Interviewer: What chemical problem does this site on a membrane protein from Enterobacteriaceae pose for a nanobody?

Designer: It is a helical surface where hydrophobic side chains lie among charged and polar ones. A binder has to cover the greasy parts while offering partners to any polar groups it takes away from water. Every structure here is computed, and every effect comes from comparing predicted interfaces rather than from measurement.

Interviewer: The target sequence is: MVTIVRASDIGKPCSPFMSYASGAVLAEQRGDFQKAAEVWSKALVFAHNAVNRQWAGSRIEFCSNAVHRGWGVPDESETV

The starting nanobody is: QVQLQESGGGLVQPGGSLRLSCAASGSLSGISINGWYRQAPGKQRELVAAIISGGVTAYADSVKGRFTISRDNAKNTVYLQMNSLKPEDTAVYYCTALPFGSNVEYWGQGTQVTVSS

In silico complex, binder last:
Amino acid sequence: MVTIVRASDIGKPCSPFMSYASGAVLAEQRGDFQKAAEVWSKALVFAHNAVNRQWAGSRIEFCSNAVHRGWGVPDESETV
Amino acid sequence: QVQLQESGGGLVQPGGSLRLSCAASGSLSGISINGWYRQAPGKQRELVAAIISGGVTAYADSVKGRFTISRDNAKNTVYLQMNSLKPEDTAVYYCTALPFGSNVEYWGQGTQVTVSS
Repeated sequence: MVTIVRASDIGKPCSPFMSYASGAVLAEQRGDFQKAAEVWSKALVFAHNAVNRQWAGSRIEFCSNAVHRGWGVPDESETV
Repeated sequence: QVQLQESGGGLVQPGGSLRLSCAASGSLSGISINGWYRQAPGKQRELVAAIISGGVTAYADSVKGRFTISRDNAKNTVYLQMNSLKPEDTAVYYCTALPFGSNVEYWGQGTQVTVSS
């Protein structure tokens, strides 16, 4: 019996964590940092290990700072 | 080397409110993520709320809009305000602290919340 936590396990399709993480990455790539932060927050809830929790947490912080700094695509409300 | 102690659990009627507290033995400034998990009998443990070092919060869909996590760094305490409680919220609630850059997550001993008529 071997328990392996590797990058390939993180990248597996079908896990709820990776599904949300992939969607959050796509939102980041299009500059929608508010949406990205929201989706990373959903990913965090499904993280099974500390590595995934740290990753999601750091992206939440990055995306939230990006919104605060006015980076990316503005939405209908003012960027704060 | 952070010890966590939960308090504030108890018996409450459906629709009621409780506020859980999680006192940390040390400074929360080195913690990247504080969390609240719950485990009901026969169920897997689930994260219900988290607060990131920068103050951003995350919630499970089952509690969003009803639960609020907050942190008071001056008191080294993390809170979970639970409103509009339902019988399915009955569980042991654990607070957690994940230090920045660490693979070791600290856990409290848990506090029972029971929502029943």

With residues numbered sequentially along each chain, how do the two meet?

Designer: The binder's S32 in CDR1 hydrogen-bonds to target Q54, and in CDR3, P99 and S102 make backbone hydrogen bonds with that glutamine while L98 rests against it and target A50. Target R53 meets binder I33, a hydrogen bond from Y37 and a salt bridge from E105. The binder's framework L47 covers target L44 and V45. In CDR2, I52 and V56 lie against target I60, and A58 against target S41. This design is our first baseline.

Interviewer: What does A50L+L98T+F100R do to the nanobody?

Designer: It is predicted to weaken binding. Binder L50 gains packing against target L44 and R53, and R100 forms a salt bridge with target E61, but T98 gives up the leucine's packing on target A50 and Q54. That loss may outweigh the gains, though the mutations aren't separated.

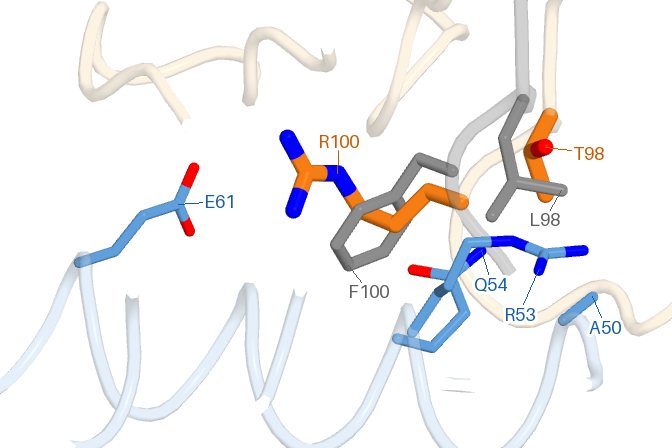
L98T+F100R near target A50, R53, Q54 and E61, with old side chains gray, new ones orange and target residues blue. Here and below, any dashes link polar atoms that lie close in one sampled model; only those that persist from model to model count as bonds in the text.

Interviewer: And S53Y+P99L?

Designer: That scores below the baseline. Binder position 53 still only grazes target E61, and position 99 keeps its backbone bond to target Q54, so the contacts don't explain the drop.

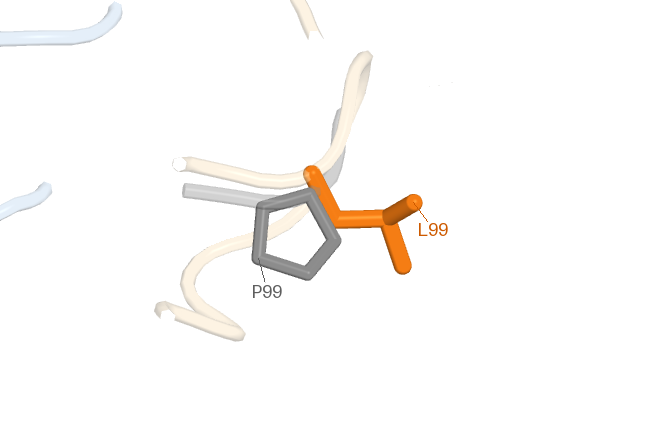
P99L, with no target residue near enough to draw.

Interviewer: What about S32E+S53G?

Designer: The predicted effect is strongly negative, and the binder can't be placed reliably. Glutamate replaces the serine that bonds to target Q54 and may bring negative charge near target E61, while glycine could loosen CDR2.

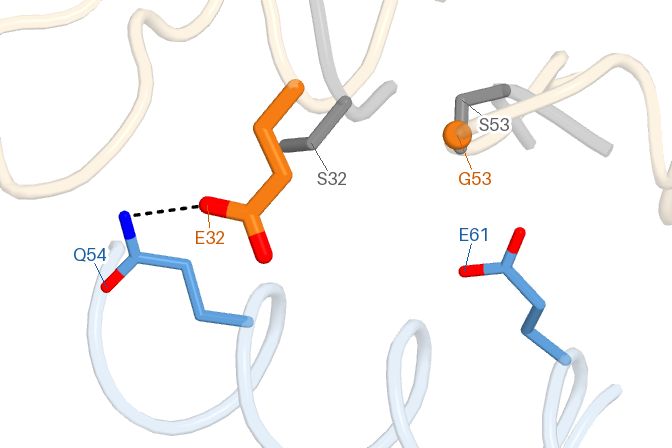
S32E+S53G with target Q54 and E61.

Interviewer: How does A58G+P99I fare?

Designer: It scores far below the baseline, with no dependable pose. Glycine removes the methyl group resting on target S41, and isoleucine replaces a rigid proline next to target Q54. Both mutations could make the loops floppier.

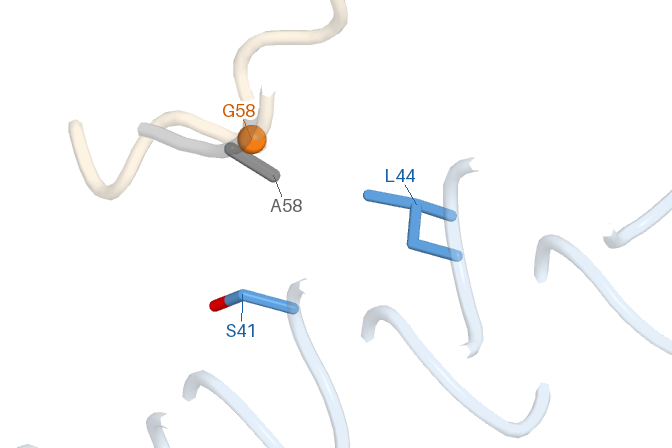
A58G with target S41 and L44.

Interviewer: What happens with P99T+N103R?

Designer: Binding is predicted to weaken sharply, and the new contacts are uncertain. The original N103 only brushes target A50 and V51. All three variants replacing binder P99 score lower, which suggests that its ring shapes CDR3, although none changes it alone.

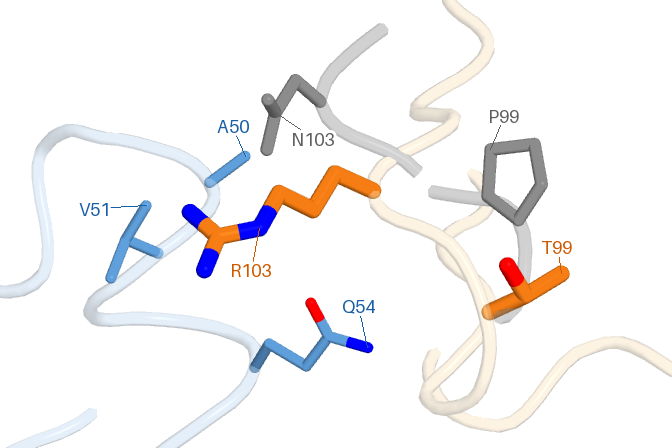
P99T+N103R with target A50, V51 and Q54.

Interviewer: And S32V+A50Q+F100I?

Designer: This variant scores far below the baseline, and its placement is unclear. Valine's side chain can't supply the serine's hydrogen bond to target Q54. Binder A50 and F100 have little target contact to lose, but their replacements may contribute too.

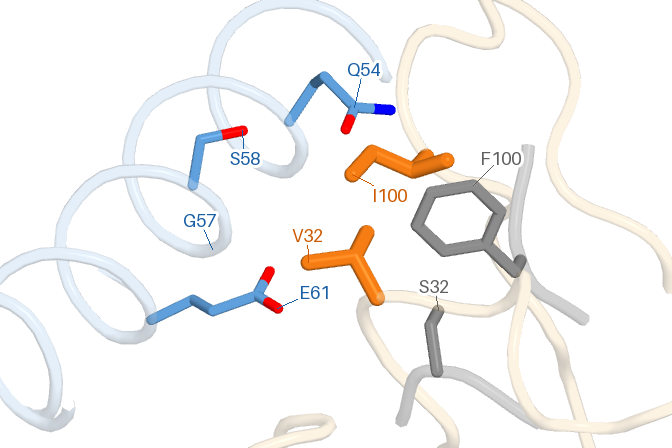
S32V+F100I with target Q54, G57, S58 and E61.

Interviewer: What does S32Y+G101L give?

Designer: A large negative predicted effect, again without a trustworthy pose. Two small binder residues beside target Q54 become bulky, so crowding is one possible cause.

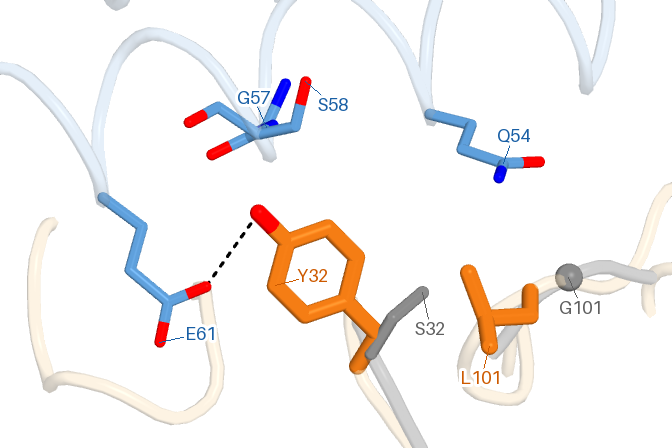
S32Y+G101L with target Q54, G57, S58 and E61.

Interviewer: What about S32L+N103R?

Designer: It is predicted to strengthen binding and becomes the baseline. L32 trades the hydrogen bond for packing against target Q54 and G57. Glycine leaves an open patch on a helix, which leucine plausibly fills. Binder I33 also reaches target G57, I52 reaches target L44, and L98 shifts from target A50 to R53. R103 hardly touches the target, so leucine looks the likelier contributor.

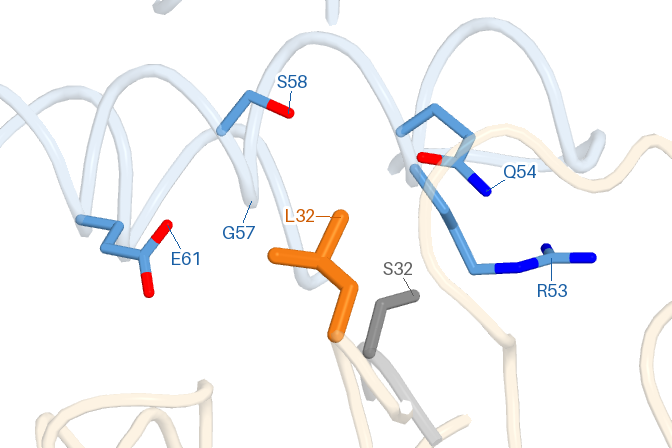
S32L with target R53, Q54, G57, S58 and E61.

Interviewer: How does S53A+G54R compare?

Designer: It scores about level with the baseline and isn't kept. Binder R54 lies along target E61, S64 and N65 and makes a backbone hydrogen bond to E61. However, alanine removes the bond that S53 makes to target E61 in this baseline, and I52 leaves target L44. The gains and losses may cancel.

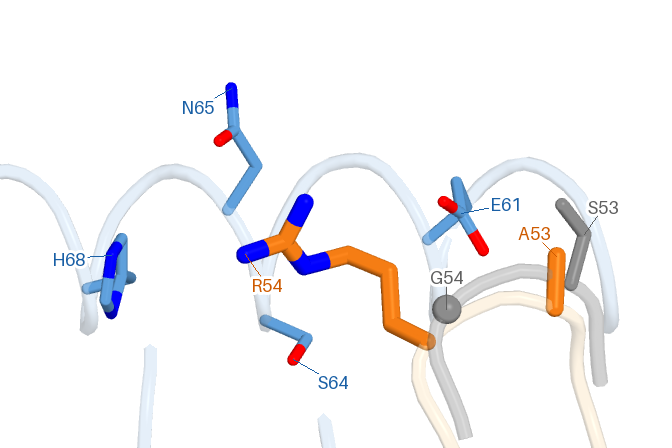
S53A+G54R with target E61, S64, N65 and H68.

Interviewer: And G101Q+E105Y?

Designer: Predicted binding is much weaker, with no reliable arrangement of the pair. In the baseline, E105 packs against target R53 and pairs with its charge, a salt bridge that tyrosine can't make. Changing G101, which has a backbone bond to target Q54, may also matter.

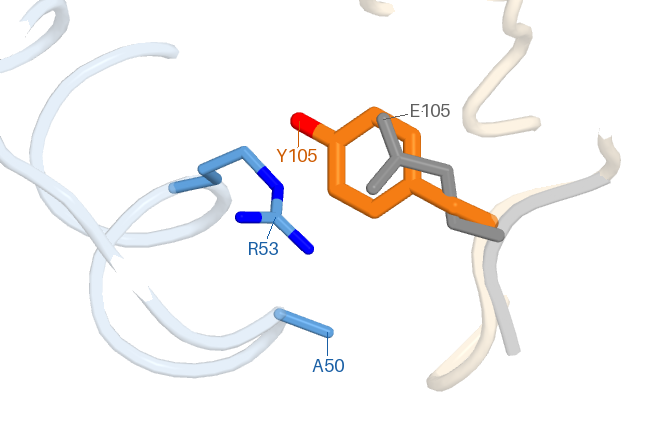
E105Y laid onto the earlier design's pose, with target A50 and R53.

Interviewer: What happens with I52T+G101R?

Designer: The predicted effect is positive, and both mutations join the baseline. T52 keeps contact with target I60 and adds packing and a hydrogen bond to target E61. With a methyl and a hydroxyl, threonine seems suited to this boundary between grease and charge. Binder I33 takes over the contact with target L44, and G54 gains a backbone bond to target E61, while F100 loses its packing there. R101 retains the backbone bond to target Q54.

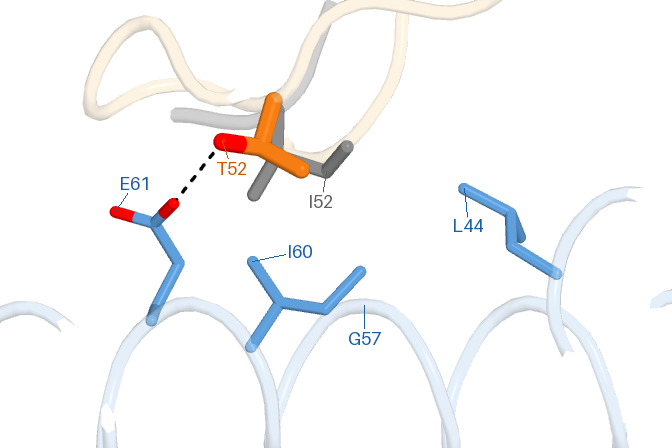
I52T with target L44, G57, I60 and E61.

Interviewer: What about S53A+Y59D?

Designer: Predicted binding is essentially unchanged, so the baseline stays. Binder position 59 only skims target V45 either way. Alanine loses the serine's hydrogen bond to target E61, which may be dispensable because T52 and G54 also bond there.

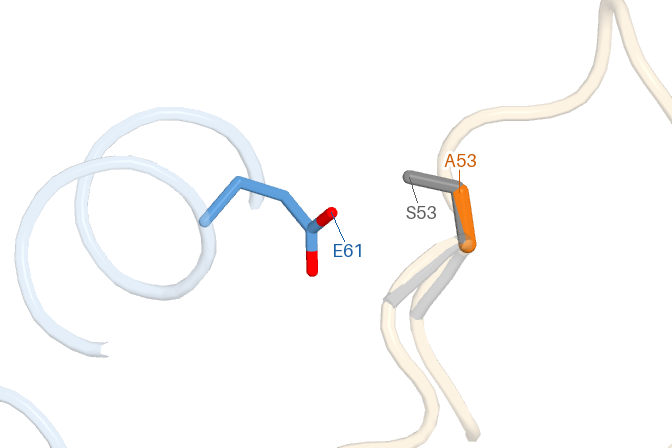
S53A with target E61.

Interviewer: How does T52E+R101N fare?

Designer: It scores far below the baseline. E52 still packs against target I60 and E61, but puts a negative charge beside that glutamate in place of a hydrogen bond. Binder G54 loses its backbone bond there too, although F100 regains contact. Since N101 keeps the bond to target Q54, repulsion is the likelier cause.

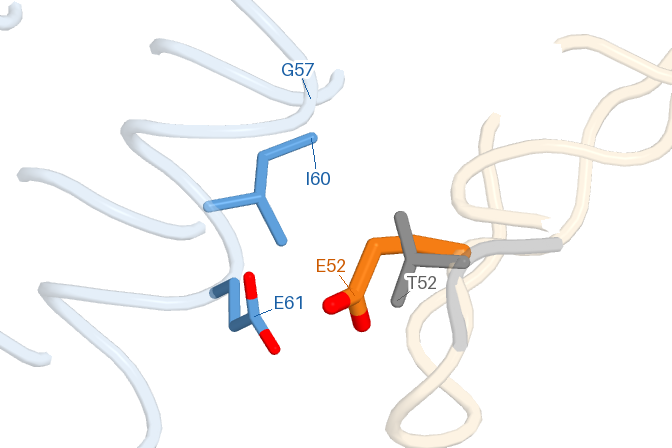
T52E with target G57, I60 and E61.

Interviewer: And L32F+T57I+S102L?

Designer: That is predicted to weaken binding greatly. F32 extends to target S58 and E61, yet binder I33 loses target L44 and G57, and T52 loses target I60, as though the ring props the surfaces apart. L102 also drops the backbone bond to target Q54, while binder position 57 stays marginal. Either disturbance could be responsible.

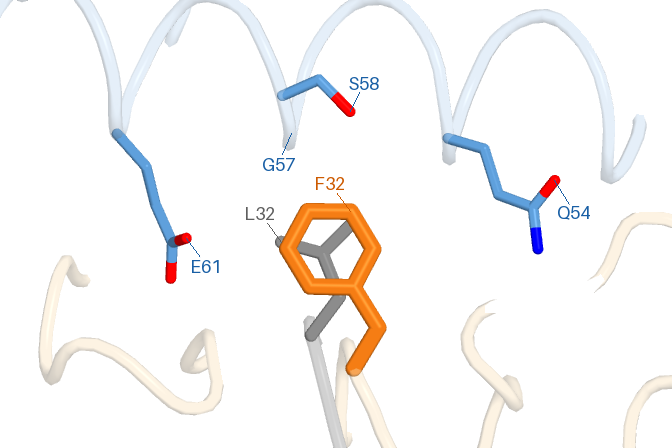
L32F with target Q54, G57, S58 and E61.

Interviewer: What does L32H+L98R do?

Designer: Its predicted effect is strongly negative, and the pose is too uncertain to read. Two leucines that together cover target R53, Q54 and G57 become more polar, and binder R98 could be repelled by target R53.

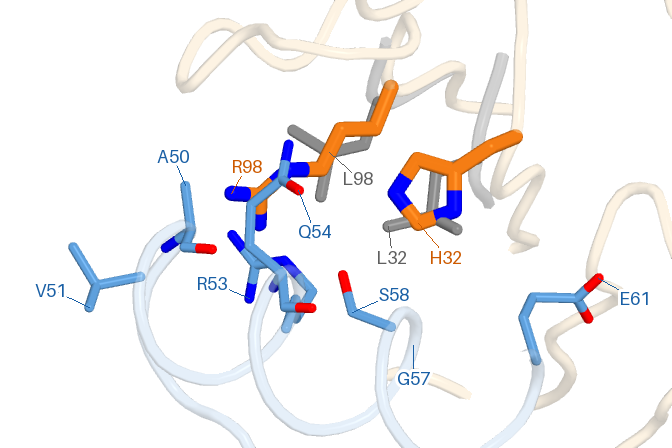
L32H+L98R laid onto the earlier design's pose, with target residues including R53, Q54 and G57.

Interviewer: What about S53A+G54R+R103N?

Designer: It scores above the baseline and replaces it. Binder R54 keeps the backbone bond to target E61, stretches along target E61, S64 and N65, and hydrogen-bonds to S64. A53 gives up its bond to target E61 and T52 its packing there, but L32 now reaches that residue, and L47 gains target L44. The restored N103 makes only glancing contacts. S53A+G54R scores level on the earlier baseline, so the difference may come from N103 or from having T52 and R101 present.

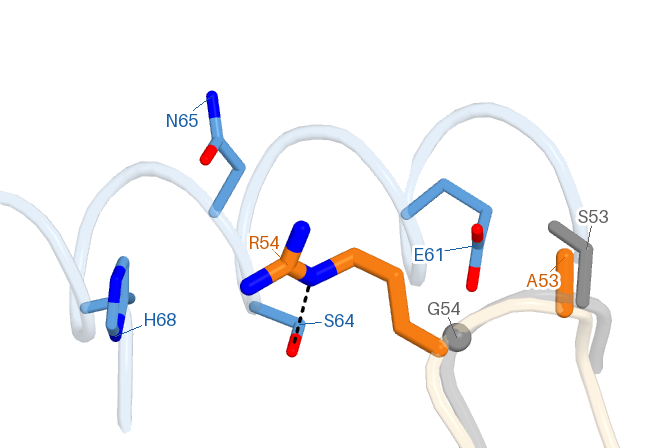
S53A+G54R with target E61, S64, N65 and H68.

Interviewer: How does A58Y+R101K compare?

Designer: Binding is predicted to weaken substantially. Y58 reaches beyond target S41 to V45, but binder L47 loses its own contact with that valine. K101 has no steady partner, where arginine makes a backbone bond to target Q54.

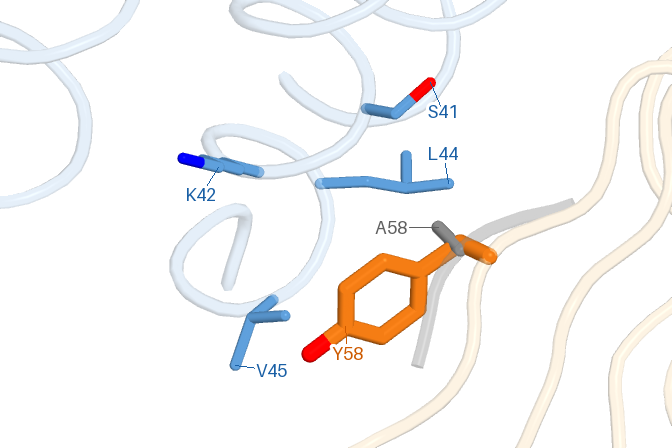
A58Y with target S41, K42, L44 and V45.

Interviewer: And A58Y+N103T?

Designer: This also scores far below the baseline. Y58 again takes target V45 from L47, while binder I33 loses target L44 and Y37 loses its bond to target R53. Position 103 remains peripheral. The shared tyrosine suggests that bulk at binder position 58 disrupts neighbouring contacts, though neither variant isolates it.

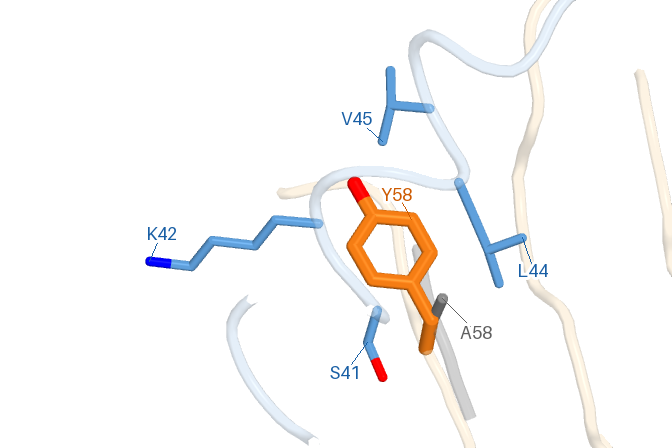
A58Y beside target S41, K42, L44 and V45.

Interviewer: What happens with T57D+F100N?

Designer: The predicted effect is negative. Both binder positions touch the target only lightly before and after. Elsewhere, L47 loses target L44 and T52 regains packing on target E61, so the contacts offer no clear explanation.

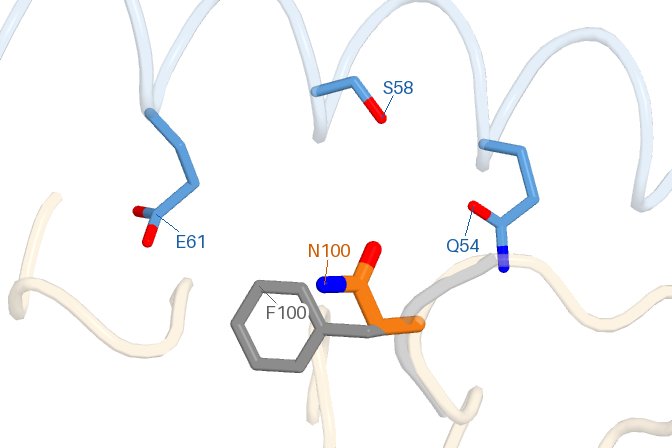
F100N with target Q54, S58 and E61.

Interviewer: Which design comes out best overall?

Designer: The one carrying S32L+I52T+S53A+G54R+G101R, with position 103 back to asparagine. It scores far above the start, and its interface is predicted with confidence.

Its sequence is: QVQLQESGGGLVQPGGSLRLSCAASGSLSGILINGWYRQAPGKQRELVAAITARGVTAYADSVKGRFTISRDNAKNTVYLQMNSLKPEDTAVYYCTALPFRSNVEYWGQGTQVTVSS

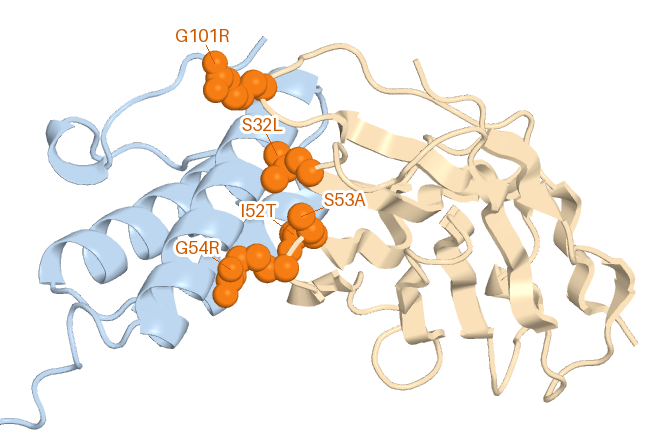
The whole final complex, with the target pale blue, the binder pale orange and side chains that differ from the start as orange spheres.

Interviewer: So what does this target want from a binder?

Designer: The predictions favor medium-sized aliphatic side chains over the helices: binder L32 and I33 around target G57, L98 against target R53 and Q54, L47 on target L44 and V45, and V56 on target I60. They also favor partners for the polar groups. Target R53 takes the binder's Y37 hydroxyl and E105 carboxylate, while target Q54 takes backbone bonds from CDR3 positions 99, 101 and 102. Near target E61, the favored pairing is a small hydrogen-bond donor at binder position 52 and a long arginine at 54 that reaches target S64 and N65.

The predictions disfavor variants with an acid at binder position 52, rings at 32 or 58, or replacements for P99, L98 or E105. Hydrophobicity alone is no guarantee at 32, since the valine variant scores poorly too. Because the mutations come in groups, these preferences are inferences, but several variants suggest the same caution: a new contact is worth little if it costs the packing around it.